# Changing an antibody's contacts with ribosomal protein bS6

The target was small ribosomal subunit protein bS6 from Gemella.

Target sequence: MRKYEVMFAVQPRIDEEAKKAVVDRFVNILSEGAEAVEVKDLGKKRLAYEIEDFSDAYYYVVELTSATDASTKEFDRLAKISDDIIRHMVVRLEK

Starting antibody Fv, numbered sequentially along each chain: VH: QVQLQQSGPRLVRPSQTLSLTCAISGDSISNENAVWSWIRQSPSRGLEWLGRTFPYKRPKDDYAVSVKSRITVNPDTSRNQFTLQLNSVTPEDTALYYCARDLDSFMLESPVLAYWGQGTLVTVSS VL: QSALTQPASVSGSPGQSITISCTGTSSDDVDFDYVSWYQQHPDKAPKVLLYENNKRPSGVSSRFSGSKSGNTASLTISGLQAEDQADYHCSSLDDKHYVVFGGGTKLTVL

Predicted complex (target, then binder):
Amino acid sequence: MRKYEVMFAVQPRIDEEAKKAVVDRFVNILSEGAEAVEVKDLGKKRLAYEIEDFSDAYYYVVELTSATDASTKEFDRLAKISDDIIRHMVVRLEK
Amino acid sequence: QVQLQQSGPRLVRPSQTLSLTCAISGDSISNENAVWSWIRQSPSRGLEWLGRTFPYKRPKDDYAVSVKSRITVNPDTSRNQFTLQLNSVTPEDTALYYCARDLDSFMLESPVLAYWGQGTLVTVSS
Amino acid sequence: QSALTQPASVSGSPGQSITISCTGTSSDDVDFDYVSWYQQHPDKAPKVLLYENNKRPSGVSSRFSGSKSGNTASLTISGLQAEDQADYHCSSLDDKHYVVFGGGTKLTVL
Repeated sequence: MRKYEVMFAVQPRIDEEAKKAVVDRFVNILSEGAEAVEVKDLGKKRLAYEIEDFSDAYYYVVELTSATDASTKEFDRLAKISDDIIRHMVVRLEK
Repeated sequence: QVQLQQSGPRLVRPSQTLSLTCAISGDSISNENAVWSWIRQSPSRGLEWLGRTFPYKRPKDDYAVSVKSRITVNPDTSRNQFTLQLNSVTPEDTALYYCARDLDSFMLESPVLAYWGQGTLVTVSS
Repeated sequence: QSALTQPASVSGSPGQSITISCTGTSSDDVDFDYVSWYQQHPDKAPKVLLYENNKRPSGVSSRFSGSKSGNTASLTISGLQAEDQADYHCSSLDDKHYVVFGGGTKLTVL
């Protein structure tokens, strides 16, 4: 079993309903074939670098366990093309 | 262990282009969460951040206002390096030039120049 | 452009504590929310000592500590040692969110 920590940042000019939908969508992607899925909402944080004229973002951390990297690869693929996920990072944790 | 190794000429004539290279080991120029910078240091201006590039989604190159019209920072994925080009140099561009990589932290709220190259002293003179 | 002011020099004896200040010259010219500190020995590249006011990277001695009050940040070095003799630079952001440095402080260990 592989442990992953997935971090992502949602653009800040999004209303609460749209933000919830985005977060739920990407958490569901990560949850496919996964166990022990935990989501941490870190709130709004300042960006170290301006991204597309944004100076802050809503940060989330998802921890999960999976037999494969299938859900994290699909997350990575979809996050790269999302208009709402402005940063993301997938880390495989040591055993 | 990220290491940055600089190369390039030490003497450049006024009006020419200054080109420096920063070779990366222990990381990839294509790291989506990495930020790559150039900084220079002179007695008259001290440390001066020049600009940065980063390859992550919607990449944006940030250049200091003082050099924005003349500077380009380019990644080179095939050689795992990045370069500085500074056009139309004058003697005021004489300085010790450094490349750097930011600290590895997704959660940072301010830039931190954590890994530095060894420095290249460039003299701009006739 | 840079609007960060540091004393040109400070000195201390081994074992003492010393403090180096970094002051934003105007809140409109500097975003002073987060300050970083860099140590630079002669003929060497700068090395980060502190970031985000008081956070230490792995491997940096706890003798280095930071604080910030209003528009002034401070680097404190306790238990001063001969190898602490170096230049010290503060850094923050300008009003366009670009990196700026202070003029540097030369620390002499007597």

All structures were predicted, and every effect was computed by comparing their interfaces rather than measured.

## Light CDR2 and the heavy-chain loops

The first step changed light asparagine 54, which had no steady contact with the target, to serine. This was predicted to be harmless. Serine found no partner either, so the starting design remained the template, the best design so far.

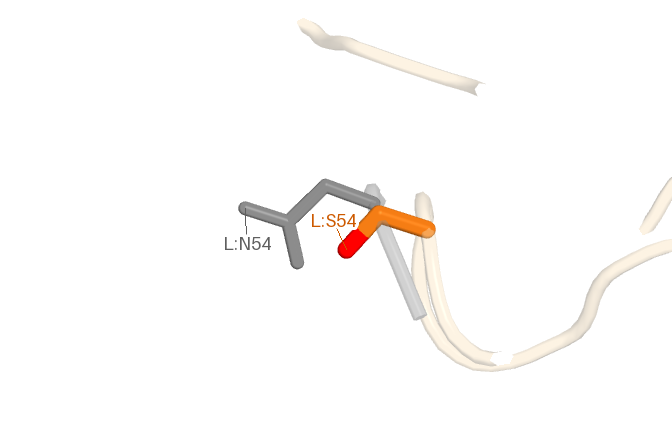
Light asparagine 54 (gray) to serine (orange), with no target residue (blue in other close-ups) near enough to draw. In every panel, a dashed line is a polar contact in that particular model; the description keeps to bonds found in a majority of the models.

The second step combined heavy tyrosine 56 to histidine with heavy methionine 107 to phenylalanine. The tyrosine had hydrogen-bonded to target His88, while the methionine lay against target Met7, Leu42, Lys45 and Tyr59. The predicted effect was positive, and both changes entered the template. Histidine bonded to the backbone of target Ile86, and phenylalanine added target Val61 to methionine's contacts. The ring may have filled this largely hydrophobic patch better, although the pairing obscured each change's contribution.

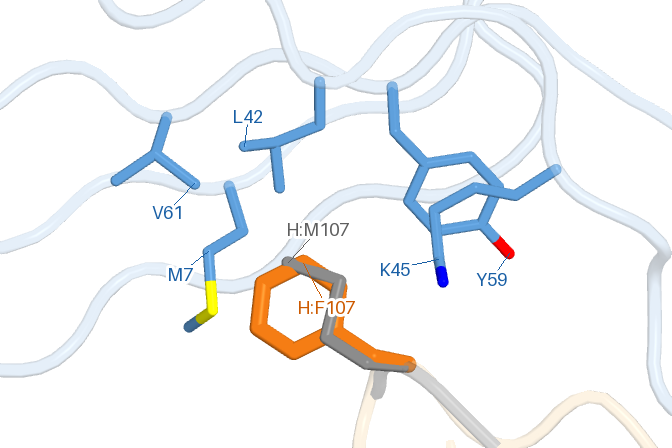
Heavy methionine 107 to phenylalanine, with target Met7, Leu42, Lys45, Tyr59 and Val61.

Next, heavy arginine 52, which only grazed target Tyr49, was changed to tyrosine. This was computed to be favorable and was carried forward. The new ring rested against target Tyr49, as did heavy Pro111, suggesting that an aromatic neighbor suited this spot better than a flexible, charged one.

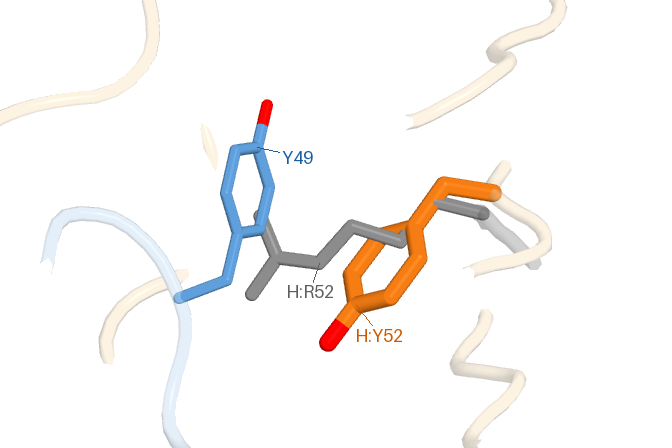
Heavy arginine 52 to tyrosine, with target Tyr49.

## Around target Arg46, Tyr49 and His88

Light aspartate 31, which formed a salt bridge with target Arg46, was changed to tyrosine. The predicted effect was neutral, and the template stood. The bridge disappeared, perhaps at little cost because light Asp33 could also pair with that arginine.

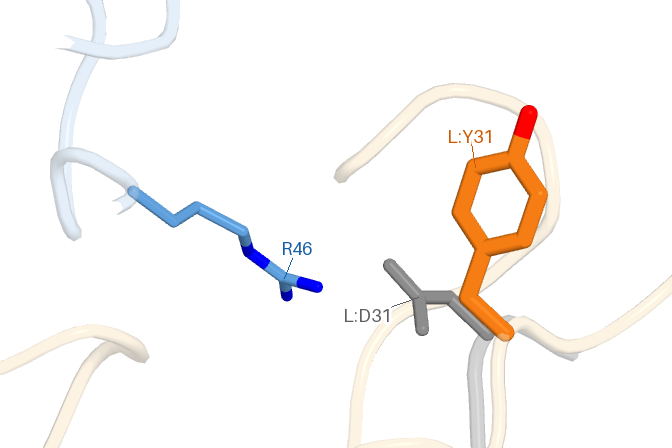
Light aspartate 31 to tyrosine, with target Arg46.

The fifth step changed heavy proline 111, a neighbor of target Tyr49, to glutamate. This was predicted to be harmful and was dropped. Glutamate still touched the tyrosine, so the contacts did not explain the result. Proline's rigidity may have helped shape the loop.

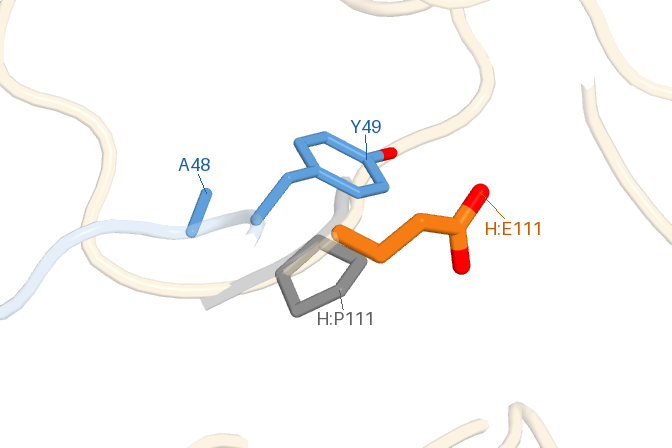
Heavy proline 111 to glutamate, with target Ala48 and Tyr49.

Heavy histidine 56, by now touching target Ile51 as well as bonding to the Ile86 backbone, was changed back to tyrosine. The variant was expected to be a weaker binder, so histidine stayed. Tyrosine traded those partners for target His88, and heavy Phe54 lost contact with target Tyr49. Tested alone, this reversal supported a role for histidine, whose smaller ring probably fitted better beside the target backbone.

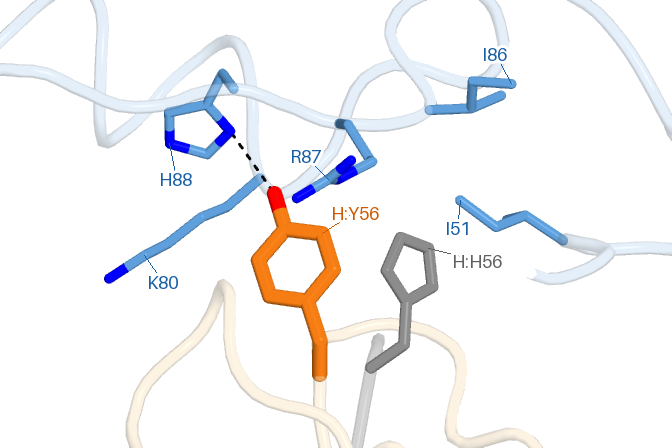
Heavy histidine 56 to tyrosine, with target Ile51, Lys80, Ile86, Arg87 and His88.

The seventh step changed heavy asparagine 33 to aspartate. Asparagine had touched target Met89 and hydrogen-bonded to target Arg87 and the His88 backbone. The change was computed to be neutral and was not adopted. The similarly sized aspartate kept only the Met89 contact, suggesting that fit mattered more here than those hydrogen bonds.

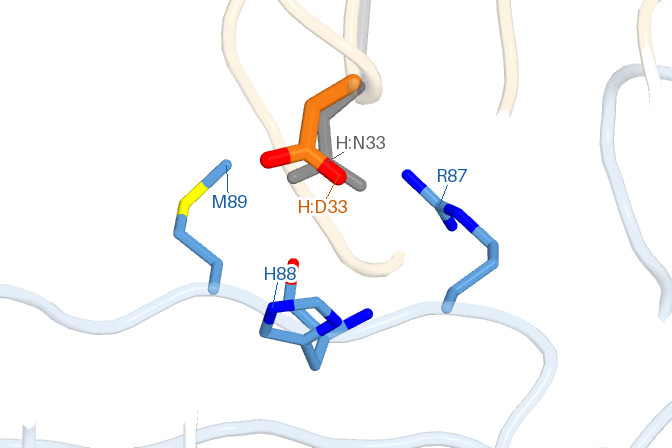
Heavy asparagine 33 to aspartate, with target Arg87, His88 and Met89.

## The target's sheet and neighboring loop

Heavy tyrosine 52 to arginine was then paired with heavy phenylalanine 107 to leucine. The rings had contacted target Tyr49 and the patch around target Met7, respectively. The predicted effect was negative, and the template kept both rings. Arginine merely brushed Tyr49, while leucine failed to reach target Met7 and Val61. Looser packing was a likely cause, but undoing the third step might alone have accounted for the loss.

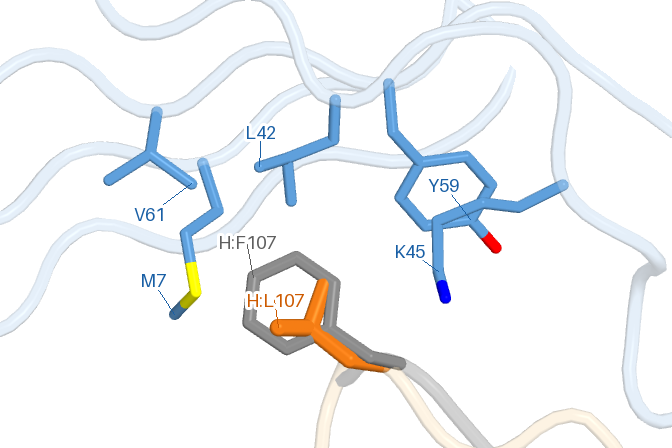
Heavy phenylalanine 107 to leucine, with target Met7, Leu42, Lys45, Tyr59 and Val61.

The ninth step changed both heavy asparagine 33 and heavy proline 111 to tryptophan. The former had engaged target Arg87, His88 and Met89, and the latter target Tyr49. The pair was predicted to be very harmful and was discarded. No reliable binding arrangement emerged, so new contacts could not be assigned. Either bulky ring might have crowded the interface.

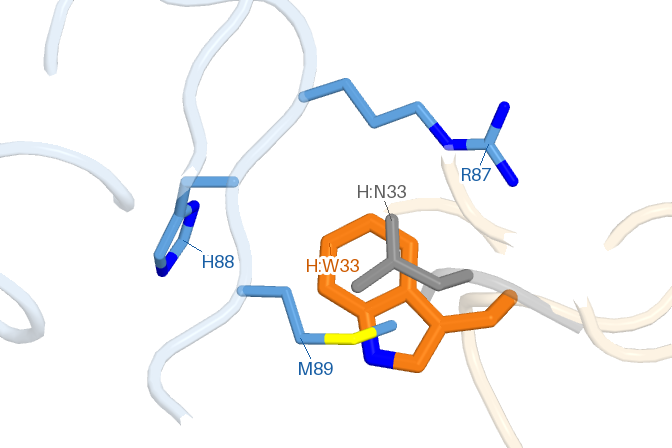
Heavy asparagine 33 to tryptophan, with target Arg87, His88 and Met89.

Light leucine 93, in marginal contact with target Arg46, was changed to glutamate. Predicted binding was about the same, leaving the template as it was. Glutamate formed a salt bridge with the arginine, but heavy Glu109 lost its bridge to target Lys45. Gain and loss may have canceled.

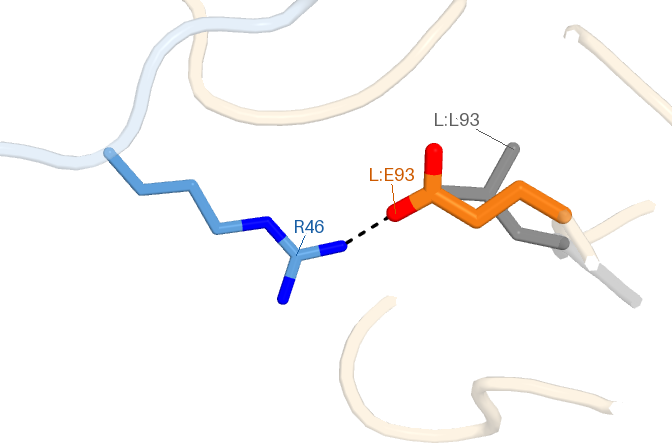
Light leucine 93 to glutamate, with target Arg46.

The next step joined heavy phenylalanine 54 to threonine with heavy phenylalanine 106 to glutamate. The first ring had touched target Tyr49 and Ile51, and the second target Met7, Phe8, Tyr59, Arg87, His88 and Met89. The variant was expected to be a much weaker binder and was set aside. Threonine made no lasting contact. Glutamate kept a backbone hydrogen bond to target Arg87, but lay against only Met7 and Met89 and brought its charge near target Glu5. Lost packing and repulsion probably contributed, though neither change was tested alone.

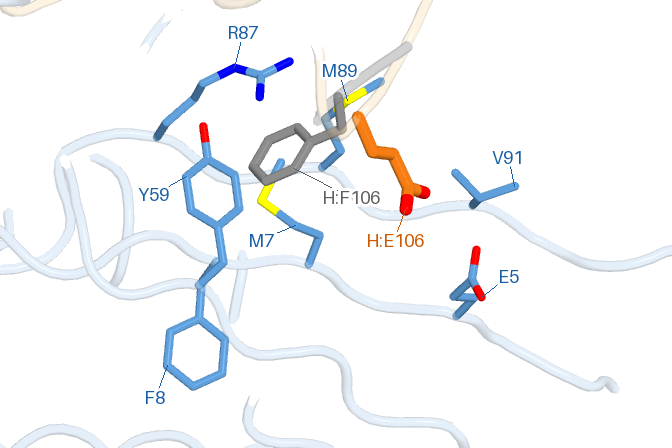
Heavy phenylalanine 106 to glutamate, with target residues including Glu5, Met7, Arg87 and Met89.

## The CDR1 loops and heavy CDR2 and CDR3

The twelfth step changed heavy asparagine 33, beside target Arg87, His88 and Met89, to tyrosine. This was computed to be unfavorable, and asparagine was retained. Tyrosine leaned against target His88 and Met89 and kept the backbone bond, but lost the bond to Arg87. Since aspartate had lost that bond without penalty, bulk was the likelier problem.

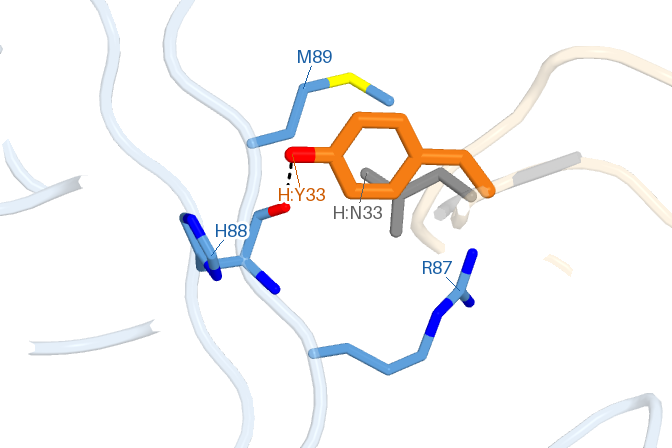
Heavy asparagine 33 to tyrosine, with target Arg87, His88 and Met89.

Light aspartate 31, still paired with target Arg46, was next changed to threonine. This was predicted to be harmless but did not replace the template. Like tyrosine, threonine made no steady contact, again suggesting that this salt bridge was dispensable.

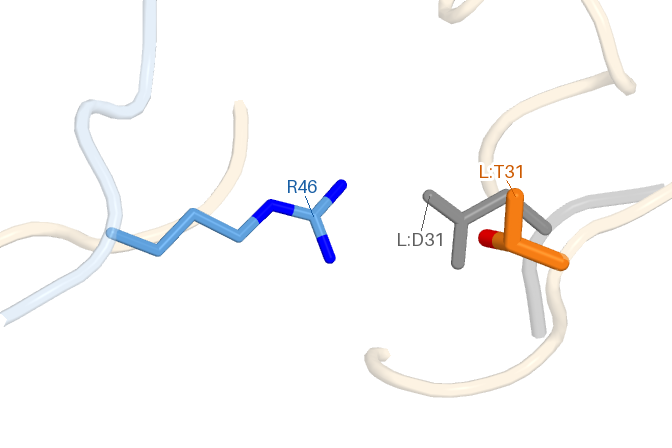
Light aspartate 31 to threonine, with target Arg46.

Heavy histidine 56, which contacted target Ile51 and the Ile86 backbone, was changed to aspartate. The predicted effect was strongly negative, so histidine remained. Aspartate lost both interactions, and heavy Arg58 lost its salt bridge to target Asp83. The site probably needed a compact ring able to donate a hydrogen bond, with aspartate offering neither feature and tyrosine being too long.

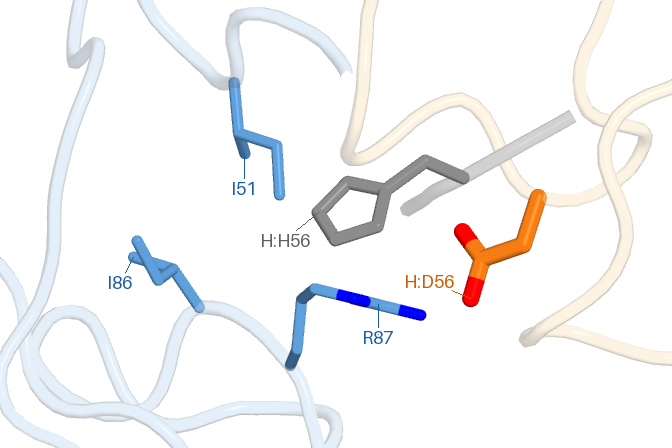
Heavy histidine 56 to aspartate, with target Ile51, Ile86 and Arg87.

Another step changed heavy asparagine 33, the partner of target Arg87, His88 and Met89, to glycine. The result was expected to be a weaker binder and was not kept. Glycine lost even the Met89 contact that aspartate had preserved, and may also have loosened the loop.

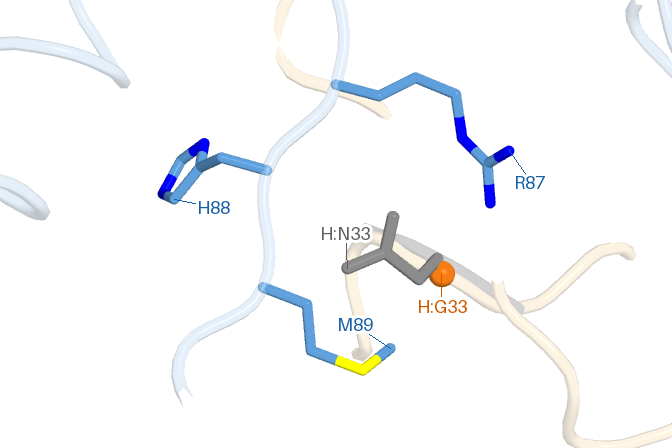
Heavy asparagine 33 to glycine, with target Arg87, His88 and Met89.

Heavy serine 105, which had no consistent target partner, was changed to aspartate. This was predicted to be helpful and joined the template. Aspartate had no steady partner either, so the contacts left the gain unexplained. Longer-range attraction to basic target residues or a steadier loop were possibilities.

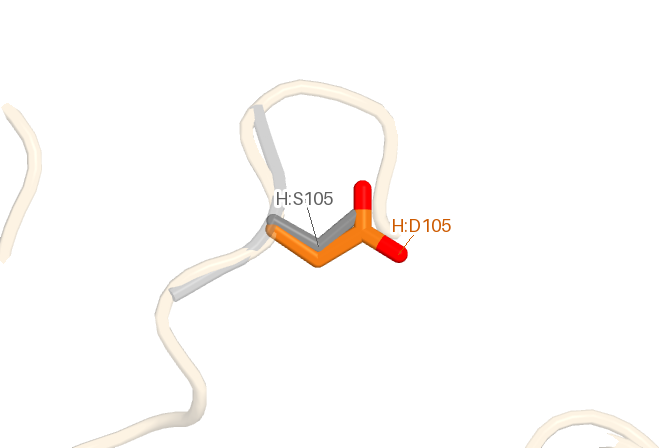
Heavy serine 105 to aspartate, with no target residue near enough to draw.

## The whole interface

The best design carried four heavy-chain changes: arginine 52 to tyrosine, tyrosine 56 to histidine, serine 105 to aspartate and methionine 107 to phenylalanine. Its interface was modelled with confidence, and it was expected to be a much stronger binder than the starting antibody.

Final sequence: VH: QVQLQQSGPRLVRPSQTLSLTCAISGDSISNENAVWSWIRQSPSRGLEWLGYTFPHKRPKDDYAVSVKSRITVNPDTSRNQFTLQLNSVTPEDTALYYCARDLDDFFLESPVLAYWGQGTLVTVSS VL: QSALTQPASVSGSPGQSITISCTGTSSDDVDFDYVSWYQQHPDKAPKVLLYENNKRPSGVSSRFSGSKSGNTASLTISGLQAEDQADYHCSSLDDKHYVVFGGGTKLTVL

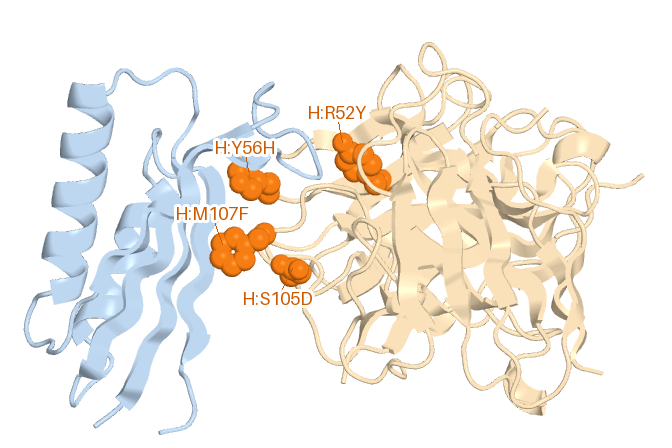
The final complex, with the target pale blue, the binder pale orange and side chains that differ from the start as orange spheres.

The predictions favored an interface carried by heavy-chain rings: Phe106 and Phe107 on the target's sheet around Met7 and Tyr59, and Tyr52, Phe54 and Pro111 around target Tyr49. They also favored histidine at heavy 56 to meet the backbone of target Ile86, a modest side chain such as asparagine or aspartate at heavy 33 beside target Met89, and aspartate over serine at heavy 105. The light-chain positions tested were tolerant, even when a salt bridge to target Arg46 was added or removed.

The changes to avoid, according to the predictions, were glycine or a bulky ring at heavy 33, tyrosine or aspartate at heavy 56, glutamate at heavy 111, and the joint replacement of heavy Phe54 and Phe106 with polar or charged side chains.